The most distinctive residue at this site was an arginine with a glutamate close by on either side, a positive charge set into an otherwise acidic and hydrophobic strand. It belonged to a chemokine interleukin-8-like domain-containing protein from Clupeocephala, and the binder was a 123-residue nanobody. All structures and binding effects described here came from computation rather than measurement.

The target sequence, possibly a single domain of the protein: MSLRSVGVELPCRCIETESKRIGRHIERVELIPANSHCEDTEIIATLKKTGQEVCLDPNAPWVKNMINHFIAK

The starting nanobody: QVQLVESGGGLVQAGGSLRLSCAASGRTSSIFIMGWFRQAPGKERESVAAIILGGGITHYADSVKGRFTISRDNSKNTVYLQMNSLKPEDTAVYYCAALTSREITLDDNTLYWGQGTQVTVSS

Modelled complex:
């Protein structure tokens, strides 16, 4: 019988992640831990000049380095 | 809001191992990142390792890569730092830190800190 809103879980916010090293263009990032709707941890950056949001790969070394640099300050 | 208590420090010979623990209490559901920093006498505090909770994503300082491992126990709100192949230059007070803000900015991030645990590596 009825499926709970079948196969329609709210998806992850990110479909693809930025492949270019854009760390110097980033103003801030938002961390969205894995949850019942998205099993991936998502990192969403806001660009300095445009305010655009861009998804970053949490496993990319340059992303990890950038986040730790921000935190270590 | 959040309290962090480190344990596991002590005196160990070069080449030896230690495992540090950081137990979080309080409003722990708001913690997004936990990590370890260290400060040797006369030096600035430096990042050692960090873990993003909810995915197990880790980062290490170059000086400790391959020797130190950060891990967590979700059921106990506890983060560990396994330190292998210890060197005298690893001697420092090790601090646990937690970030509860979802946003990380260039300049102004508030971290919660533990009281620190001394690690001394003798030659």
């Amino acid at each position: 019988m009825s499926l709970r809103s079948v196969g329609v879980e709210l998806p992850c916010r990110c479909i693809e992640t930025e492949s270019k090293r854009i760390g110097r263009h980033i103003e801030r990032v938002e961390l969205i831990p894995a949850n019942s709707h998205c099993e991936d941890t998502e990192i969403i950056a806001t660009l300095k000049k445009t305010g655009q949001e861009v998804c970053l790969d949490p496993n990319a070394p340059w992303v990890k380095n950038m986040i730790n640099h921000f935190i270590a300050k | 809001q959040v309290q962090l208590v480190e344990s596991g420090g002590g005196l160990v010979q070069a080449g030896g191992s230690l495992r540090l623990s950081c137990a979080a209490s309080g409003r722990t559901s708001s913690i997004f990142i936990m990590g370890w920093f260290r400060q040797a006498p006369g030096k600035e505090r430096e990042s050692v390792a960090a873990i993003i909770l909810g995915g197990g994503i880790t980062h290490y300082a170059d000086s400790v890569k391959g020797r130190f491992t950060i891990s967590r126990d979700n059921s106990k709100n506890t983060v560990y730092l396994q330190m292998n192949s210890l060197k005298p230059e690893d001697t420092a007070v090790y601090y646990c830190a937690a970030l509860t803000s979802r946003e990380i900015t260039l300049d102004d991030n508030t971290l919660y800190w533990g009281q620190g645990t001394q690690v001394t590596v003798s030659s």

Numbering runs sequentially along each chain, not by an antibody scheme. Substitutions were always in the binder, and each candidate was built on the current lead and compared with it.

## Candidate 1: T105R

T105 sat in CDR3, with no contacts to assign because the starting design could not be placed reliably on the target. With arginine there, the modelled interaction got much stronger, and this became the current lead. R105 lay against the target's R28. Like charges normally repel, and although arginines can stack face to face, the contacts did not clearly explain the gain.

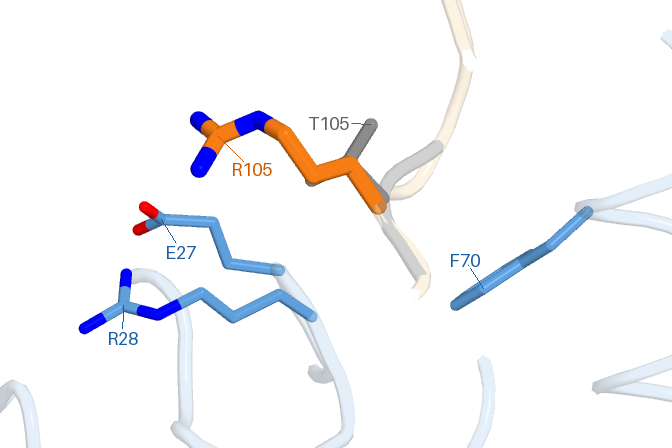
T105R near target E27, R28 and F70, with the old side chain gray, the new one orange and target residues blue. Dashes in these pictures mark polar contacts in a single prediction; some don't hold up in repeat predictions, and the text doesn't count them.

## Candidate 2: E103D/L106G

In CDR3, E103 formed a salt bridge with the target's R28, while L106 rested on target F70 and made a backbone hydrogen bond with E27. The pair brought a large predicted loss and left no dependable binding pose. Aspartate has less reach and glycine loosens a backbone, so either could have been responsible.

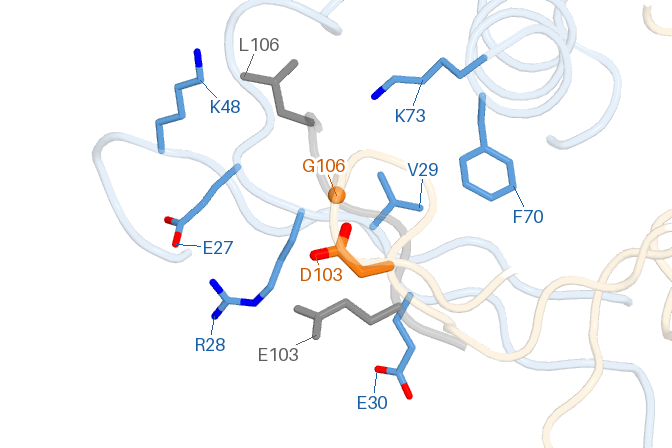
E103D/L106G with target E27, R28, E30 and F70.

## Candidate 3: R105F/N109I

R105 lay beside target R28, and N109, also in CDR3, hydrogen-bonded to the backbone of target F70. Predicted affinity decreased sharply, and the pose became uncertain. Isoleucine's side chain cannot make that hydrogen bond, but its effect could not be separated from losing the arginine.

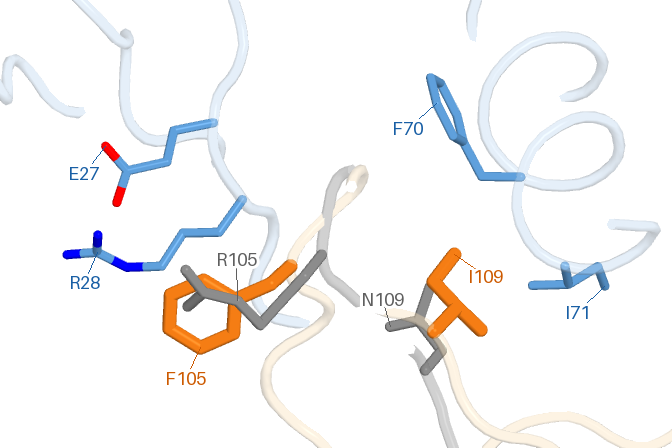
R105F/N109I with target E27, R28, F70 and I71.

## Candidate 4: L53A/R105T

L53, in CDR2, had no consistent contact with the target, while R105 leaned on target R28. The modelled interaction got far weaker, with no reliable placement. This was simply the starting design plus L53A, so the result fitted the idea that R105 helped establish the pose.

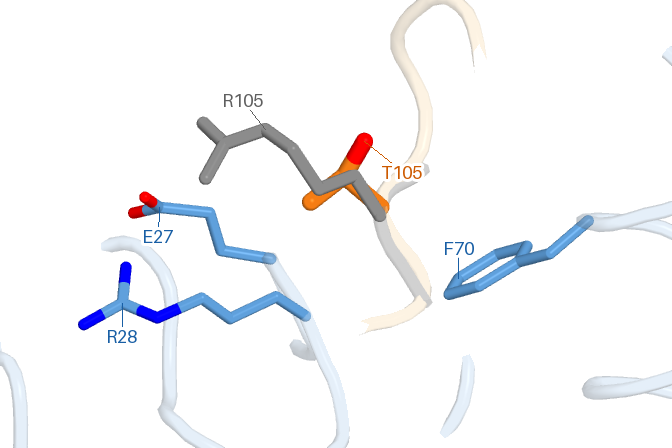
R105T with target E27, R28 and F70.

## Candidate 5: I52V/G54S

Both positions were in CDR2, where I52 touched the target's L31 and G54 grazed its P33, A34 and T41. A large predicted loss followed, and the nanobody no longer docked convincingly. Valine may have fallen short of L31, or serine may have crowded a space that suited glycine.

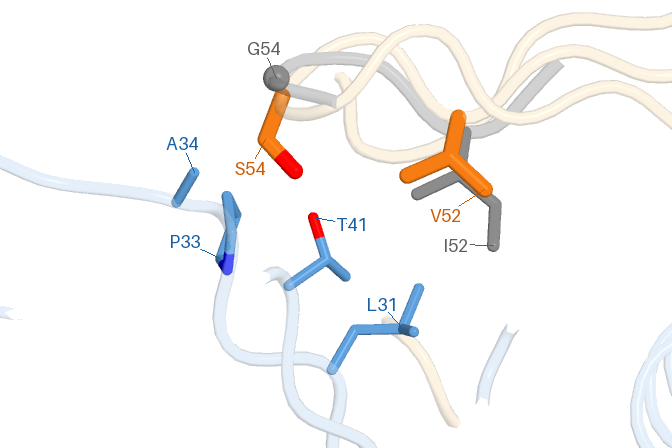
I52V/G54S laid onto the earlier design's pose, with target L31, P33, A34 and T41.

## Candidate 6: E103T

E103 lay along the target's R28 and paired with its charge. Predicted affinity increased with threonine, and the substitution was carried forward. T103 still touched R28 and now hydrogen-bonded to target E30. Elsewhere, binder I57 reached target K64 and binder D107 reached K73. A small neutral hydroxyl probably suited a spot between opposite charges, where glutamate attracted one neighbor but could repel the other.

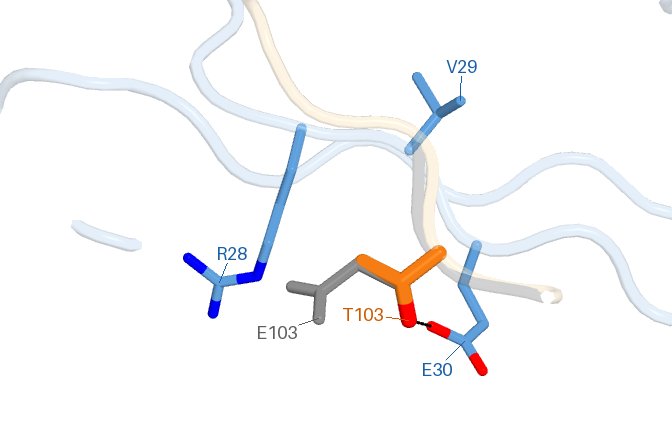
E103T with target R28, V29 and E30.

## Candidate 7: R102S

R102, in CDR3, formed a salt bridge with the target's E30 and a backbone hydrogen bond with its L31. Serine made the modelled interaction much weaker. The backbone bond survived and binder I52 gained contact with L31, but position 102 lost touch with E30, as did binder D107 with target K73. Leaving E30 without a partner at this position may have been the cost.

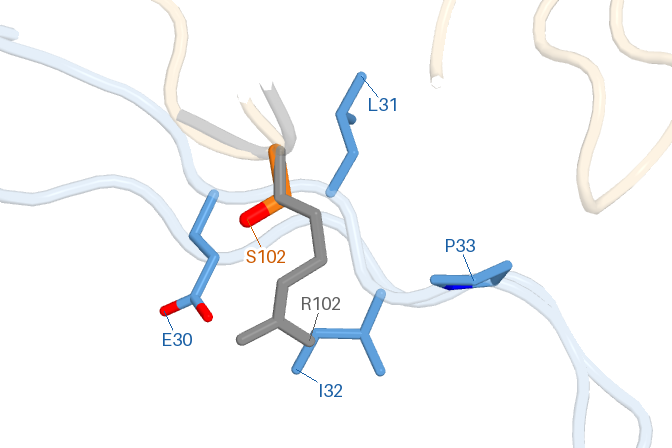
R102S with target E30, L31, I32 and P33.

## Candidate 8: F32R

The ring of F32, in CDR1, rested against the target's P33. Predicted affinity fell steeply, and no trustworthy pose remained. Aromatic rings sit well against proline, and a flexible, charged side chain was probably a poor replacement.

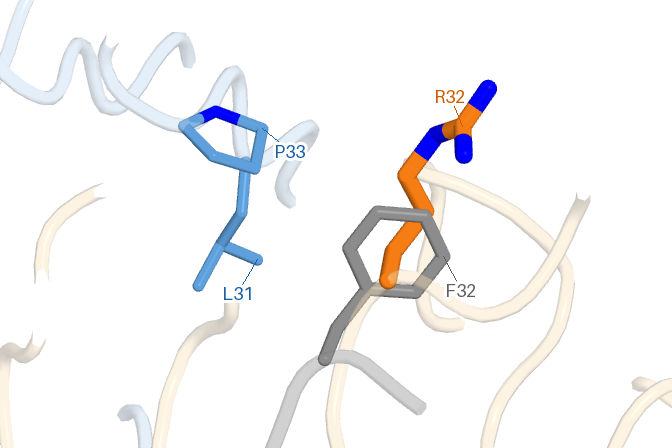
F32R with target L31 and P33.

## Candidate 9: I57P

From CDR2, I57 touched the target's T41, P58 and K64. Proline produced a large predicted loss. It kept P58 and K64 but missed T41, and although binder H59 gained a hydrogen bond to target N68, T103 lost its bond to E30. The shorter, more rigid residue may have shifted how the nanobody sat.

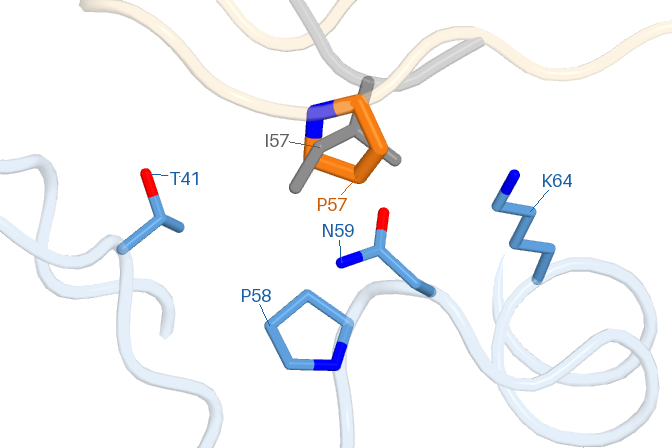
I57P with target T41, P58, N59 and K64.

## Candidate 10: R102V

The current lead's R102 still held target E30 through its side chain and L31 through its backbone. With valine, predicted affinity dropped heavily and the binding pose was unresolved. Valine offers a carboxylate neither a charge nor a hydrogen bond, which likely mattered here.

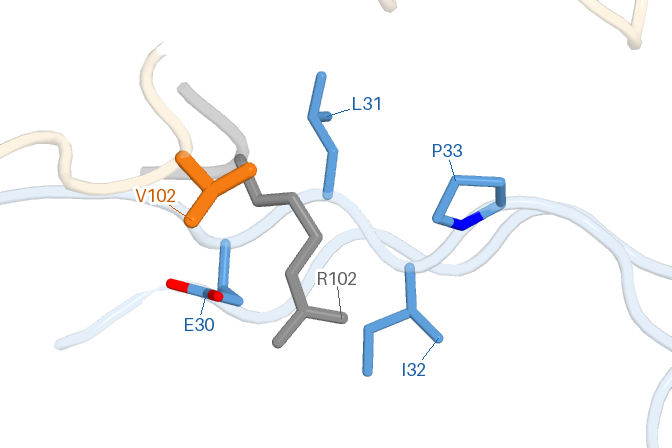
R102V laid onto the earlier design's pose, with target E30, L31, I32 and P33.

## Candidate 11: L106A

L106 sat against the target's F70, its backbone hydrogen-bonded to that of E27. Alanine gave a predicted gain and joined the current lead. A106 kept both interactions, nestled against E27 and added a backbone hydrogen bond to target K73, while binder D107 lost contact with K73. The smaller side chain probably let the loop settle closer.

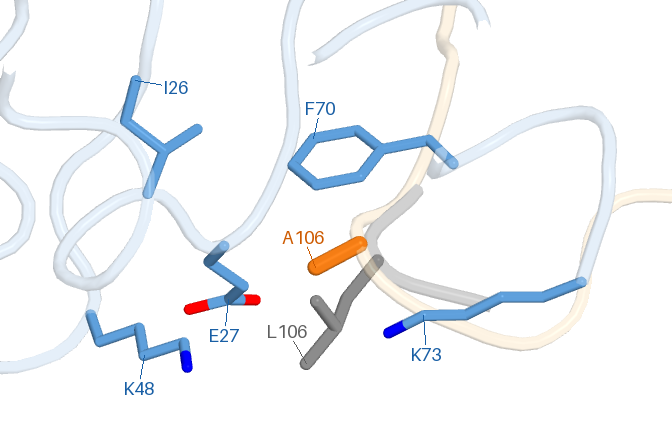
L106A with target I26, E27, F70 and K73.

## Candidate 12: F32Y/R102S

F32 lay on the target's P33, and R102 had its salt bridge to E30 and backbone bond to L31. The modelled interaction got stronger, and both substitutions were kept. Y32 touched L31 as well as P33, while S102 preserved the backbone bond and this time hydrogen-bonded to E30.

That bond may explain why serine fared differently than in candidate 7. Both F32Y and L106A had arrived since then, however, and tyrosine was never tried alone, so the gain could not be assigned to one residue.

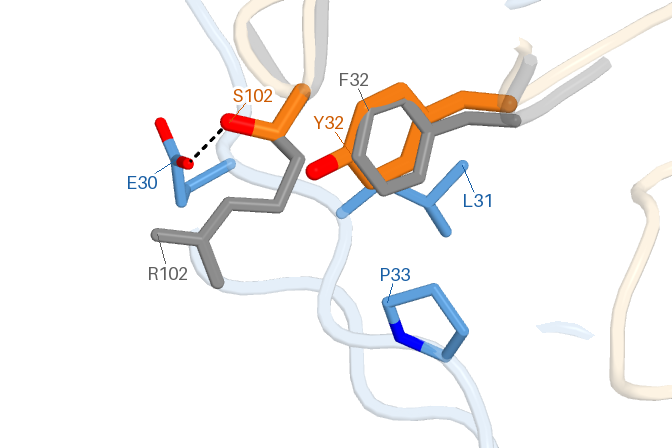
F32Y/R102S with target E30, L31 and P33.

## Candidate 13: S102N

S102 hydrogen-bonded to target E30 and to the backbone of L31. Predicted affinity was essentially unchanged with asparagine, so the current lead kept serine. N102 made the same bonds, although neighboring T103 lost its own to E30. Either polar side chain seemed able to serve the glutamate.

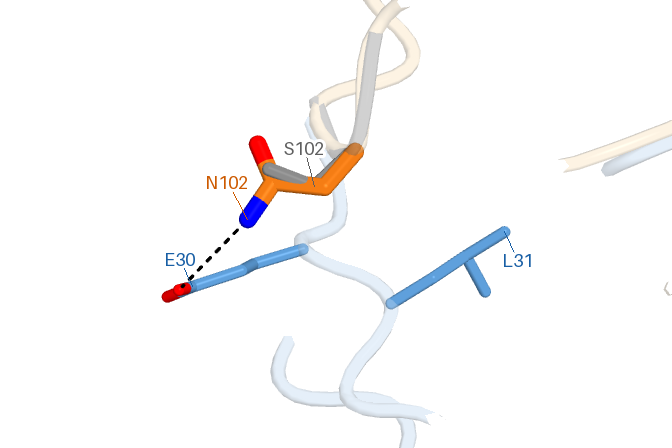
S102N with target E30 and L31.

## Candidate 14: T103R

T103 touched the target's R28 and hydrogen-bonded to E30. The result was a large predicted loss. R103 stayed against R28 but made no bond to E30, and a new contact between binder H59 and target N65 did not compensate. With R105 already nearby, another positive charge beside R28 was probably too much.

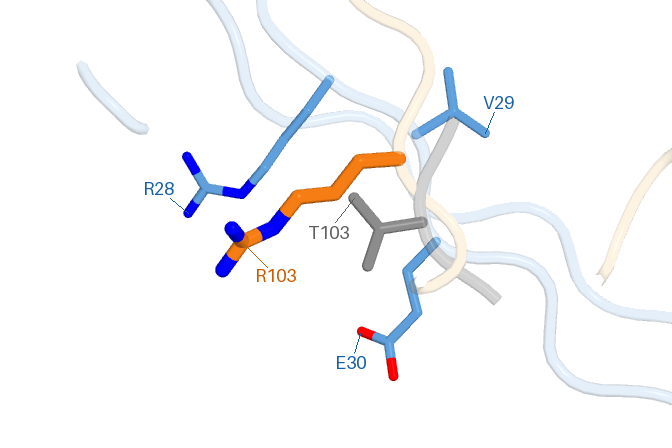
T103R with target R28, V29 and E30.

## Candidate 15: I104Y

I104, in CDR3, paired its backbone with the target's V29 and tucked its side chain against V29 and F70. Tyrosine weakened the modelled interaction greatly, leaving the pose in doubt. Isoleucine suits a strand conformation, and the larger ring may not have fitted this hydrophobic space.

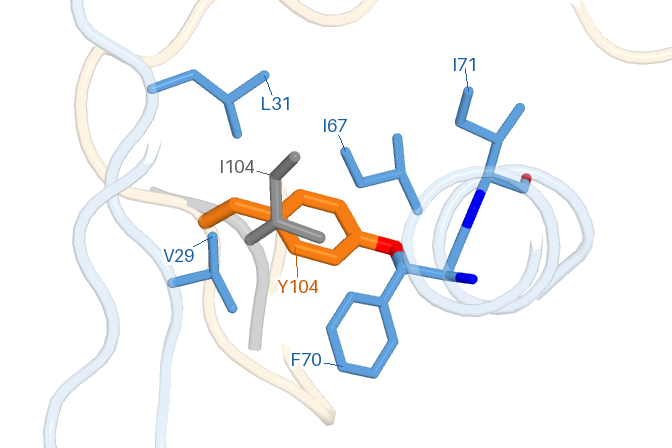
I104Y with target V29, L31, I67, F70 and I71.

## Candidate 16: I52Q/T103M

I52 lay against target L31, while T103 touched R28 and bonded to E30. Predicted affinity decreased greatly, and the complex had no credible arrangement. Glutamine put a polar group by a leucine and methionine removed a hydroxyl, but their effects could not be disentangled.

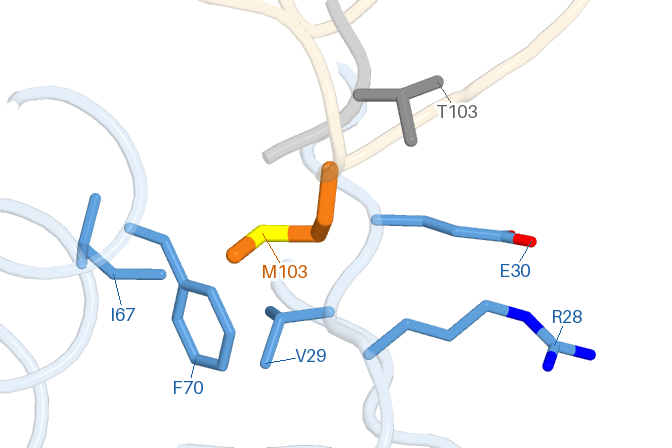
T103M with target R28, V29, E30, I67 and F70.

## What this target wanted

The best design was candidate 12, carrying F32Y/R102S/E103T/T105R/L106A. Its predicted binding was far stronger than the start's, and its interface was modelled with confidence.

Its sequence: QVQLVESGGGLVQAGGSLRLSCAASGRTSSIYIMGWFRQAPGKERESVAAIILGGGITHYADSVKGRFTISRDNSKNTVYLQMNSLKPEDTAVYYCAALTSSTIRADDNTLYWGQGTQVTVSS

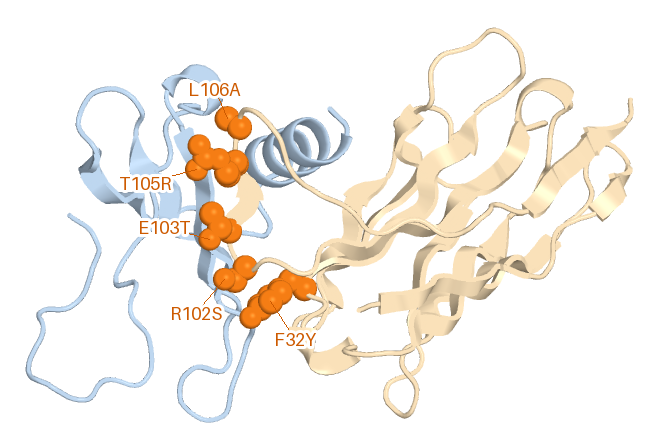
The whole final complex, with the target pale blue, the binder pale orange and side chains that differ from the start as orange spheres.

The predictions favored a CDR3 running along the target's strand, with binder positions 102, 104 and 106 pairing through their backbones with L31, V29 and E27. They preferred a side chain at 102 that actually engaged E30, threonine at 103, isoleucine at 104 and a small alanine at 106. Arginine was favored at 105, despite the like charge on R28.

Around that strand, the predictions favored an aromatic ring at binder position 32 against target P33, and isoleucine at 57 against T41, P58 and K64. Binder I33 and I52 covered target L31. The target's helix met binder H59, N109 and L111 and the framework's F37 and S47, though none of these supporting residues was tested alone.

The predictions argued against arginine at 32 or 103, valine at 102, tyrosine at 104 and proline at 57. They also favored hydrogen bonds over the original salt bridges in the final combination, but context mattered: serine at 102 was part of a predicted gain only when it reached E30.